# Interface mutations in a minibinder against RNA 2',3'-cyclic phosphodiesterase

The starting design was a 94-residue minibinder, modelled with its strands and connecting loops against the RNA 2',3'-cyclic phosphodiesterase of Thermodesulfobacteriota.

Target sequence: MVRAFLAIDLPSDLKKELFKLSKLTLPEGLKVKWVEEANFHLTLHFFGNLPETLIEKISKGGQRIFEPISPFTLNIDEVGIFPVGGNPRVLWIGLKDQSNILKEIDKKLRELLKKLKLEKKEKFHPHITLFRIKELHDIRAFQDYFKRLQEETQKIKGFSFPVKEIVFFKSELKPQGPVYTPLRVFPLRGGAL

Starting sequence: MSDEPTYEIILEREFEGYRIIAVQVTDPSGRAAFRVVAAPSLEPGVTAESLLEALKALPLDELPEVFFDPESEQLYRQVGPEWVEITAAEAKRR

Backbone model:
């Protein structure tokens, strides 16, 4: 059994810019766990624990469905919170998918997963998780912090980065946080033979 | 005239012998919260759809907020200002 997920990895300069947001002072009574700089990514699908036989089938199916896709560009958008309008748990930054290529990737992935009896039921919400909230004692102080975070992200809003591959990651949970290693890389080659 | 909550399945997983769904439930006022519904995986008729229907039948103002983190495979219940780790069996209880 291997913990695994499909993702778009980010260039290191973008990861560095995202992690700079952790330097923004947290208000009293807010405890968070930041995603480690090296671990920032855009999740396409998280499988949880997979048998080795399914890893091979997903790898073959992924090659078939992802490699015909041409390289594309994504842009950093605005920060958001899950859940919206309730007790916040996850703080993330969004992406603009102007060509709907992420939506197309999600559709192809769902078709593959259905054939493998791993059907994806959840709605696709492309985002990059920044941190998870562990404790929040003062919602108004959080709202002020969130506004400051929104202002800081204006500096990277519209940051453009190329997507040239999709990665099938292994996830190993360690005390200091998860460690991700590639199981398979799917280059986006487009119509090129 | 919308006076019904909306339900959005965030994920579906097998966890600790349970089939679980994580759902973002938004009430008519626009307030949202994470909920989790769990049933033993071997119980007949357990599907994402049957779990969602079971959630819709419950009074939402009496349900604790529960979050499932797929990367750590941990369930958390909101207790006051904190997210406290719980088991799948505890998530099944009221």
């Amino acid at each position: 059994m291997v913990r695994a997920f499909l993702a778009i990895d980010l260039p290191s300069d973008l990861k560095k810019e995202l992690f700079k947001l952790s330097k923004l002072t947290l208000p009293e009574g807010l405890k968070v766990k930041w995603v480690e700089e090296a671990n920032f990514h855009l999740t396409l699908h998280f499988f949880g624990n997979l048998p080795e036989t399914l890893i091979e089938k997903i790898s073959k199916g992924g090659q078939r469905i992802f490699e015909p896709i041409s390289p594309f560009t994504l842009n950093i958008d605005e920060v958001g919170i899950f859940p919206v309008g309730g007790n916040p748990r996850v703080l993330w930054i969004g992406l603009k998918d102007q060509s709907n290529i992420l939506k197309e990737i999600d559709k192809k992935l769902r078709e593959l997963l259905k054939k493998l009896k791993l059907e994806k039921k959840e709605k696709f919400h492309p985002h990059i998780t920044l941190f998870r909230i562990k404790e929040l004692h003062d919602i108004r102080a959080f709202q002020d912090y969130f506004k400051r975070l929104q202002e800081e992200t204006q500096k990277i809003k519209g940051f453009s980065f190329p997507v040239k591959e999709i990665v099938f990651f292994k996830s190993e949970l360690k005390p200091q946080g998860p460690v991700y290693t590639p199981l398979r890389v799917f280059p986006l080659r487009g119509g090129a033979l | 005239m919308s006076d019904e909550p909306t339900y959005e399945i965030i994920l579906e997983r097998e966890f600790e012998g349970y089939r679980i769904i994580a759902v973002q439930v938004t009430d008519p006022s626009g307030r949202a919260a994470f909920r989790v519904v769990a049933a033993p995986s071997l119980e007949p008729g357990v599907t994402a759809e049957s779990l969602l229907e079971a959630l819709k039948a419950l009074p939402l103002d009496e349900l604790p907020e529960v979050f499932f983190d797929p990367e750590s495979e941990q369930l958390y219940r909101q207790v006051g200002p904190e997210w406290v780790e719980i088991t799948a069996a505890e998530a099944k209880r009221r």

Binder F34 and F67 lay against a patch formed by target F82, P83, R89 and V90. Binder D69 and E73 formed salt bridges with target R132 and R3, respectively, while binder P81 and W83 made backbone hydrogen bonds to the target strand bearing K134 and L136. All structures and effects came from computational prediction, and none was measured.

## 1. E82D

Engineered into the starting design, E82D was predicted to loosen binding greatly. Binder E82, in strand 6, had rested against target E135 despite their like charges. Aspartate keeps that charge on a shorter side chain and may have sacrificed packing without relieving repulsion, but the variant could not be placed reliably.

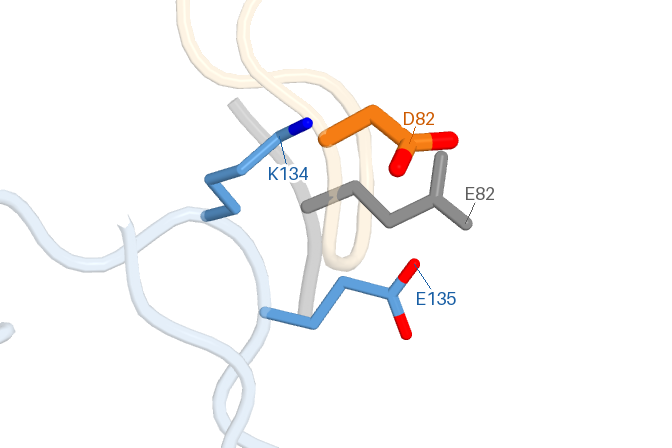
E82D near target K134 and E135, with the old side chain gray, the new one orange and target residues blue. Each close-up shows one of several predicted models, with close polar atoms joined by dashes; the text goes by what most predictions agree on, which may be fewer bonds.

## 2. E73D

The computed effect of E73D was neutral for binding, and E73 was retained. Shortening this strand 5 residue removed its salt bridge and packing with target R3, leaving only marginal contact with target F46 and G48. The bridge therefore appeared dispensable.

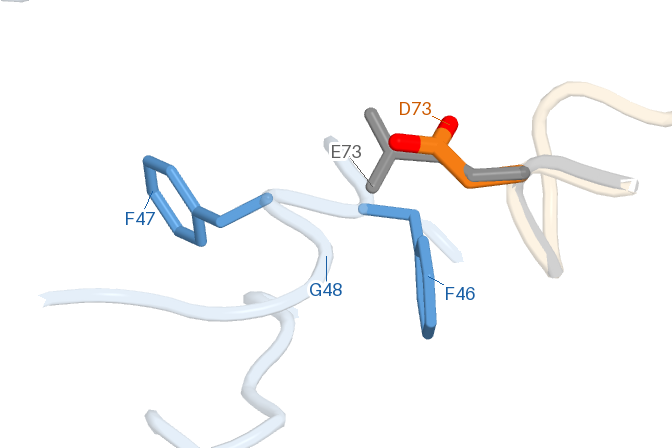
E73D near target F46, F47 and G48, with the old binder laid onto the new pose.

## 3. R13I/A33E/E71Y

As a result of R13I/A33E/E71Y, predicted affinity decreased sharply, and the binding mode became uncertain. Binder R13 had bonded to the target F46 backbone and paired with target E122, which isoleucine cannot do. Binder A33 had grazed target P83, and binder E71 had contacted target R3 and F46. The loss could not be assigned to any one mutation.

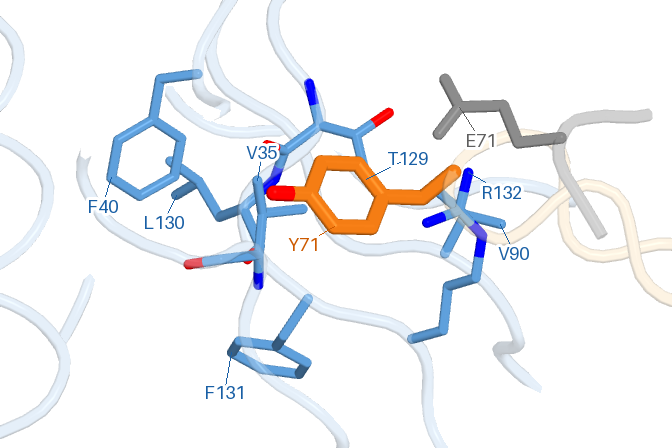
E71Y laid onto the earlier pose, near target V90, T129 and R132.

## 4. W83Y

With W83Y, the modelled affinity for the target fell. Binder W83, in strand 6, had packed against target R89 and paired backbones with target K134. The smaller ring may have covered this surface less well, although no dependable structure was available to confirm it.

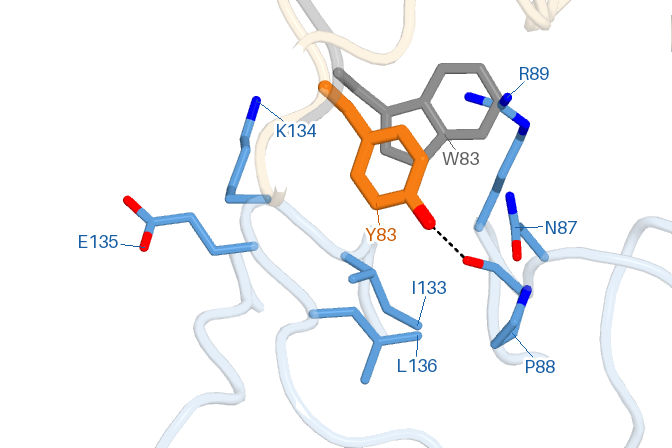
W83Y near target P88, R89 and K134.

## 5. D69W/S72Q/E73Q

In the prediction, D69W/S72Q/E73Q seemed to hurt binding severely and left the binder's placement unresolved. It removed the acids paired with target R132 and R3 and enlarged the loop serine between them. Lost charge complementarity or the bulk of tryptophan could have been responsible, but the mutations were not separated.

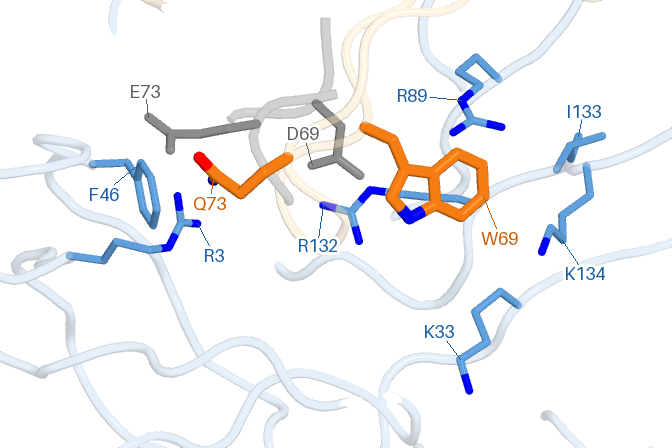
D69W and E73Q laid onto the earlier pose, near target R3, F46 and R132.

## 6. S72E

Introduced into the still unchanged starting design, S72E was predicted to tighten binding greatly, and this variant became the working design. The loop serine had only brushed target R3 and L173. Glutamate formed salt bridges with target R89 and R132, packed against the latter and bonded to target R3 through its backbone, suggesting that a long polar side chain suited this arginine cluster.

The interface also shifted elsewhere. Binder I10 and E12 gained backbone hydrogen bonds with target K123 and K121, and binder L11 met target E122. Binder R13 lost its bond to target F46, and binder D69 and E73 lost some packing.

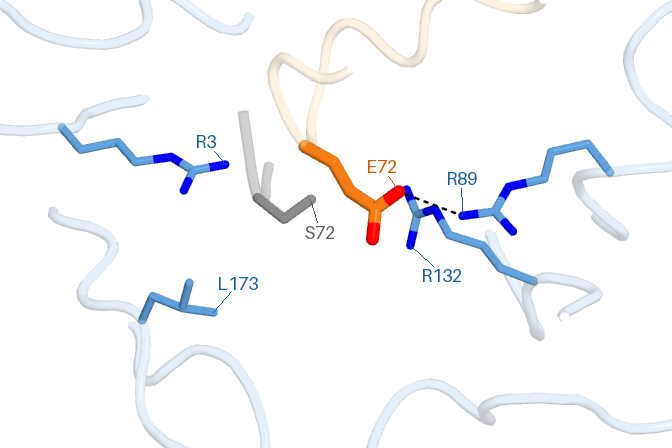
S72E among target R3, R89, R132 and L173.

## 7. E65F

The computed effect of E65F was unfavorable for binding. The loop glutamate had hydrogen-bonded to target N87, whereas phenylalanine made no lasting contact. This target loop appeared to prefer a polar partner to a hydrophobic ring.

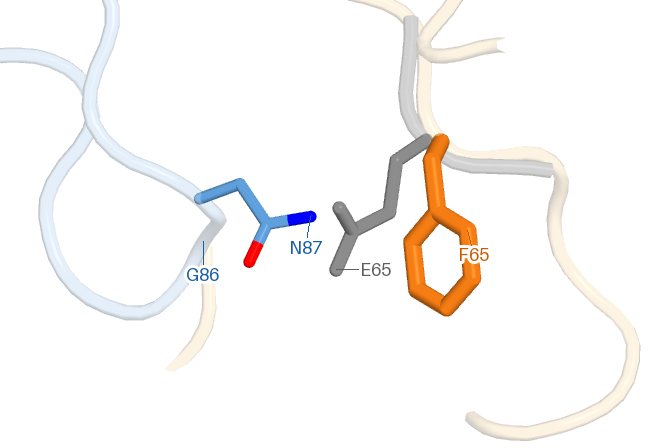
E65F beside target G86 and N87.

## 8. F34E

As a result of F34E, predicted affinity increased, and the mutation was carried forward. This strand 3 position still packed against target P83, but its backbone hydrogen bond moved from target G85 to V84. Binder Q24 and A32 lost packing against target V84, and binder E12 lost a salt bridge with target K121. The contacts did not readily explain the gain.

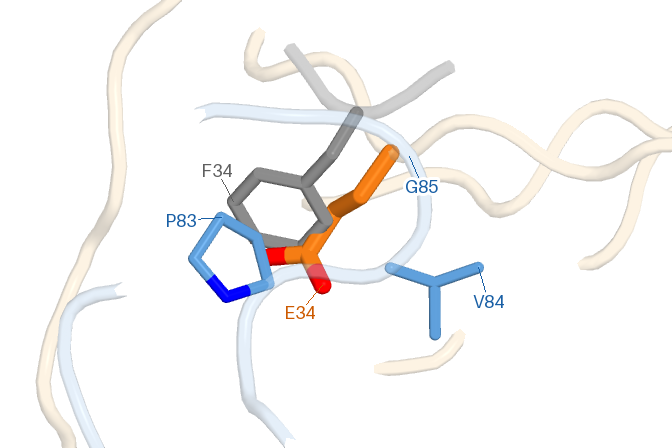
F34E beside target P83, V84 and G85.

## 9. L11Q

With L11Q, expected affinity fell below that of the working design. Leucine, in strand 1, had packed against target E122, while glutamine only skimmed target K121 and E122. A nonpolar side chain probably fitted better against the aliphatic part of the target glutamate.

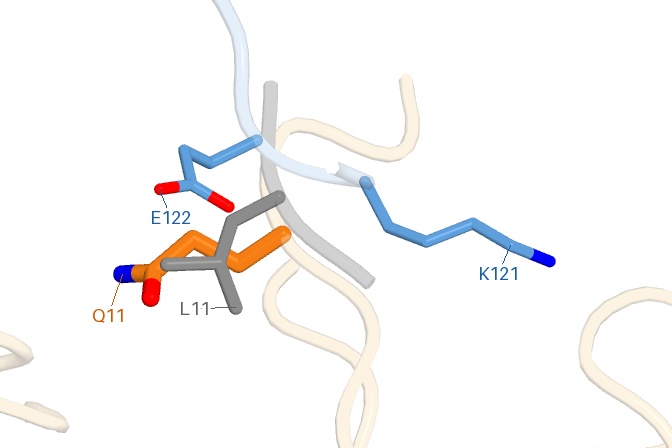
L11Q beside target K121 and E122.

## 10. A32Y

In the model, A32Y seemed to hurt binding. Alanine, in strand 3, had scarcely reached target V84 and G85. Tyrosine did pack against that valine, but binder E71 lost its backbone hydrogen bond to target R3, so the added bulk may have disturbed the fit elsewhere.

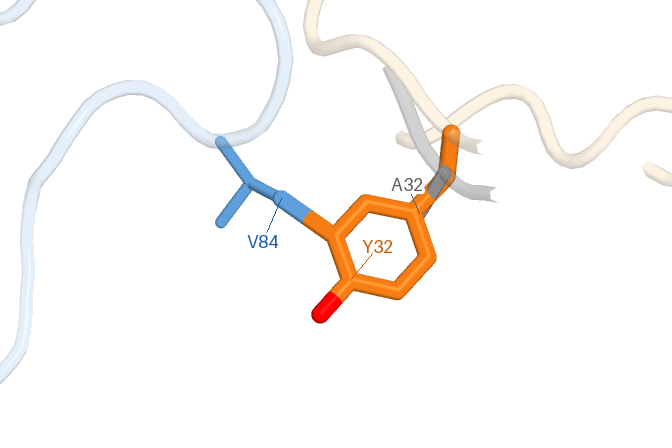
A32Y beside target V84.

## 11. E72Q

Engineered into the working design, E72Q was predicted to preserve binding, and E72 was kept. Glutamine gave up the salt bridges with target R89 and R132 but retained the packing against R132 and the backbone bond to target R3. Neighbouring binder E71 lost its own bond to R3. The advantage of glutamate over serine may thus have owed more to reach and packing than to charge.

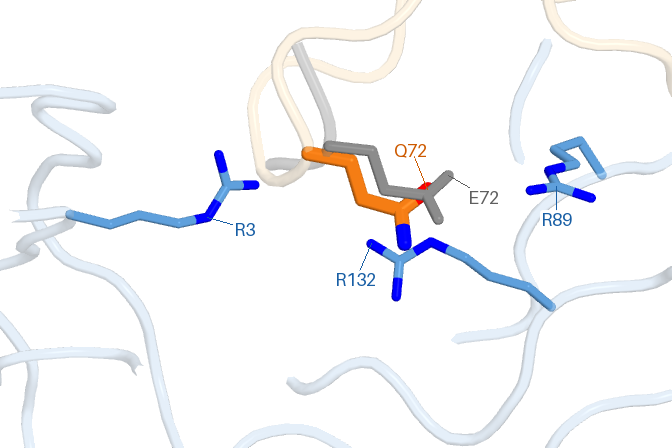
E72Q among target R3, R89 and R132.

## 12. E34Y/P70Q/P81G

The computed effect of E34Y/P70Q/P81G was favorable for binding, and all three mutations entered the working design. Binder Y34 still packed against target P83 but lacked the backbone bond to target V84. In the binder loops, Q70 lay against target E122 as proline had, and G81 kept the backbone bond to target L136 while losing contact with H137.

Elsewhere, binder Q24 gained packing and a hydrogen bond with target V84, and binder E12 regained its salt bridge with target K121. These indirect changes may explain the improvement, but no single mutation could be credited.

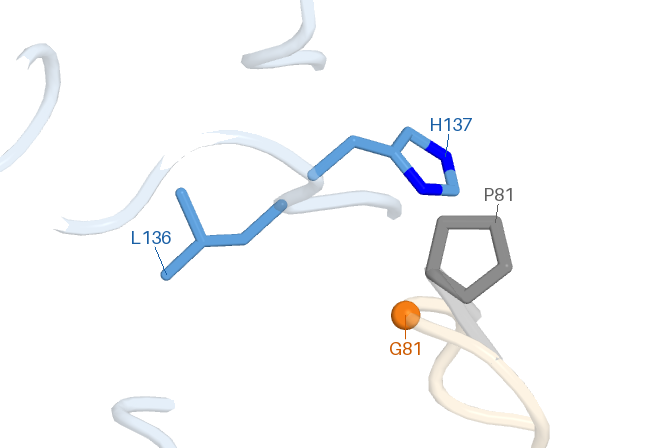
P81G beside target L136 and H137.

## 13. E73D

When E73D was made in this newer background, predicted affinity held, and the working design was left unchanged. Aspartate lost the salt bridge with target R3 but still packed against target F46. As in design 2, the bridge seemed to contribute little.

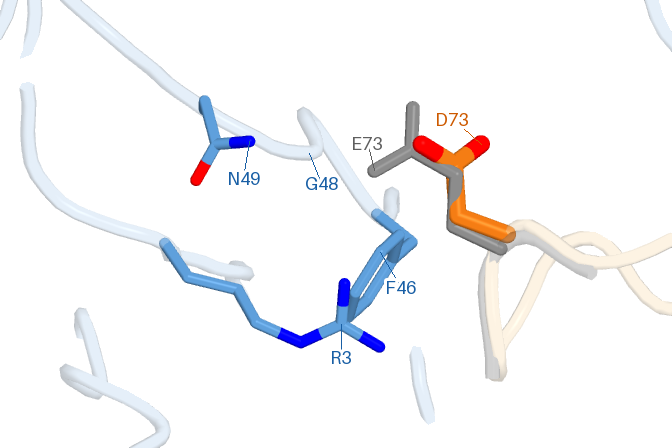
E73D near target R3, F46, G48 and N49.

## 14. W83F

With W83F, modelled affinity fell. Phenylalanine kept the packing against target N87, P88 and R89 and the backbone bond to K134, and also reached target I133. Lacking the indole NH, however, it lost the hydrogen bond to the target P88 backbone. Other contacts were both gained and lost. Together with W83Y, this suggested a need for tryptophan's size or the placement of its donor.

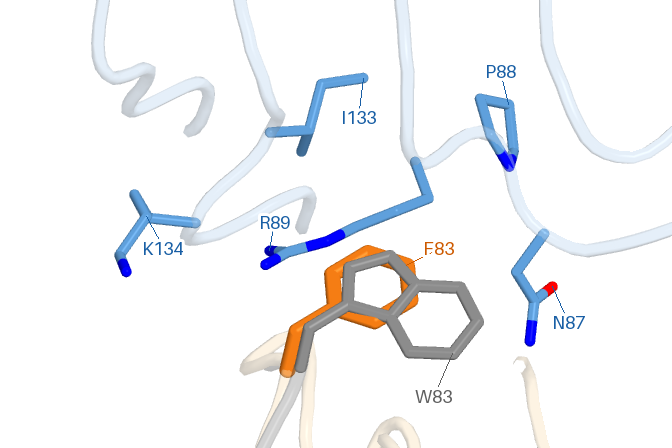
W83F among target N87, P88, R89, I133 and K134.

## 15. E12W

In the prediction, E12W seemed to weaken binding. Tryptophan still lay against target K121 but lost glutamate's salt bridge and backbone bond to it. Binder E8 and I10 also lost interactions with target K123. New contacts, including a salt bridge from binder E49 to target K121, apparently did not compensate for the unpairing of strand 1.

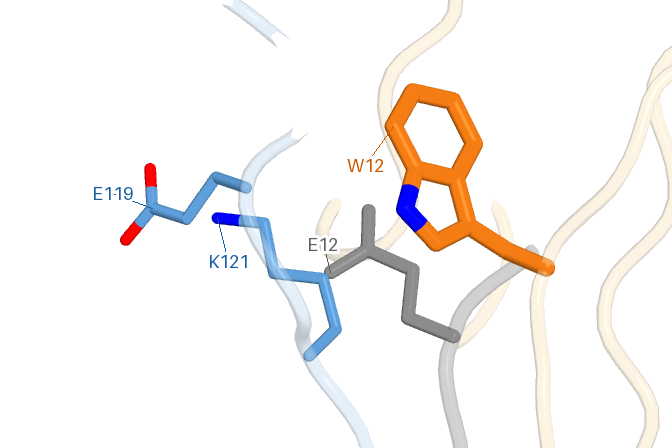
E12W near target E119 and K121.

## 16. E72K

Introduced into the working design, E72K was predicted to loosen binding drastically, and no credible complex emerged. Glutamate had sat among target R3, R89 and R132. Because neutral glutamine was tolerated there, repulsion of the lysine was a likelier cause than the loss of salt bridges alone.

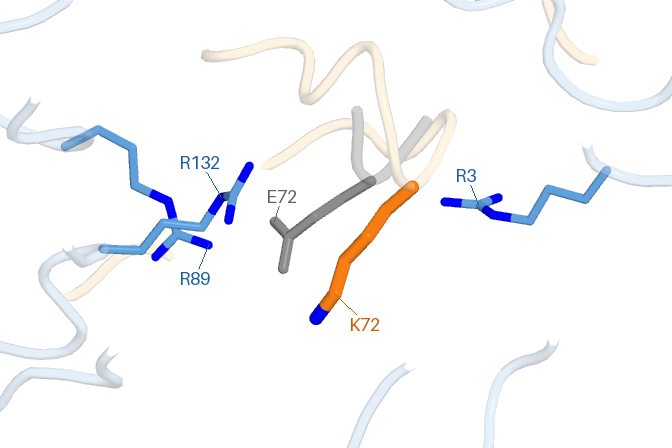
E72K laid onto the earlier pose, among target R3, R89 and R132.

## 17. R13L/D69T/G81Y

The computed effect of R13L/D69T/G81Y was strongly unfavorable for binding. Binder R13 had bonded to the target F47 backbone and binder D69 had paired with target R132, roles that leucine and threonine cannot reproduce. Tyrosine added bulk where binder G81 had bonded to target L136. The complex was poorly defined, and the individual contributions remained unknown.

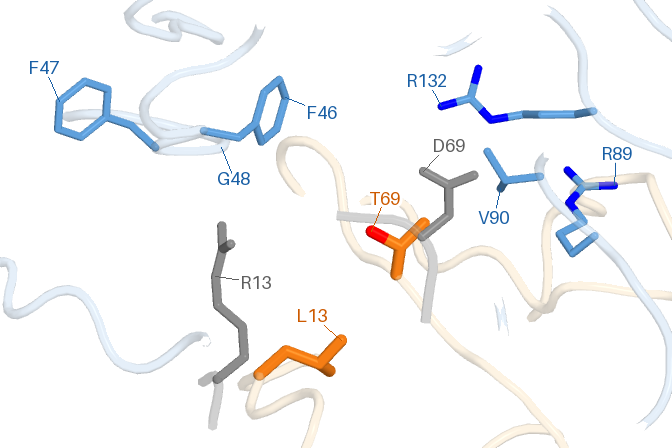
D69T and R13L laid onto the earlier pose, near target F47, R89 and R132.

## Final design and target preferences

Design 12 was the best overall. It differed from the start by F34Y/P70Q/S72E/P81G and was predicted to bind far better.

Final sequence: MSDEPTYEIILEREFEGYRIIAVQVTDPSGRAAYRVVAAPSLEPGVTAESLLEALKALPLDELPEVFFDQEEEQLYRQVGGEWVEITAAEAKRR

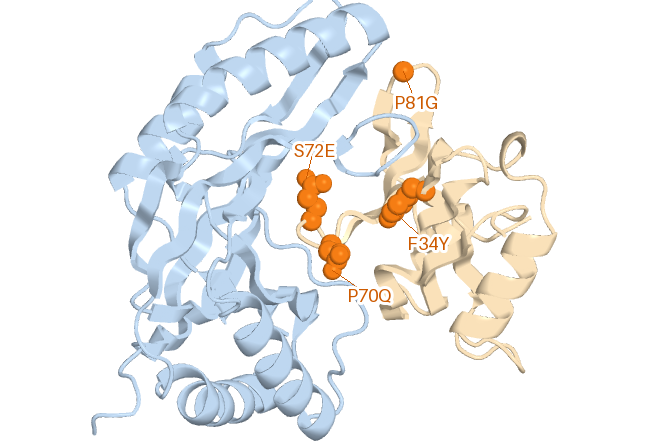
The final complex, with the target pale blue, the binder pale orange and the side chains changed by F34Y/P70Q/S72E/P81G as orange spheres.

The predictions favored a long polar side chain, glutamate or glutamine, at binder position 72, facing target R3, R89 and R132 from an otherwise acidic segment. They also favored binder W83 against target N87 to R89, a hydrogen-bonding E65 beside target N87, and a nonpolar L11 and acidic E12 in the strand paired with target K121 to K123. Binder position 73 accepted either acid, and position 34 kept its contact with target P83 whether acidic or aromatic.

The predictions disfavored lysine at binder position 72, a shorter acid at 82, smaller rings at 83, glutamine at 11 and the aromatic residues tried at 12, 32 and 65. Designs replacing binder R13 or D69 also fared much worse, which argued for keeping both, although neither was mutated alone.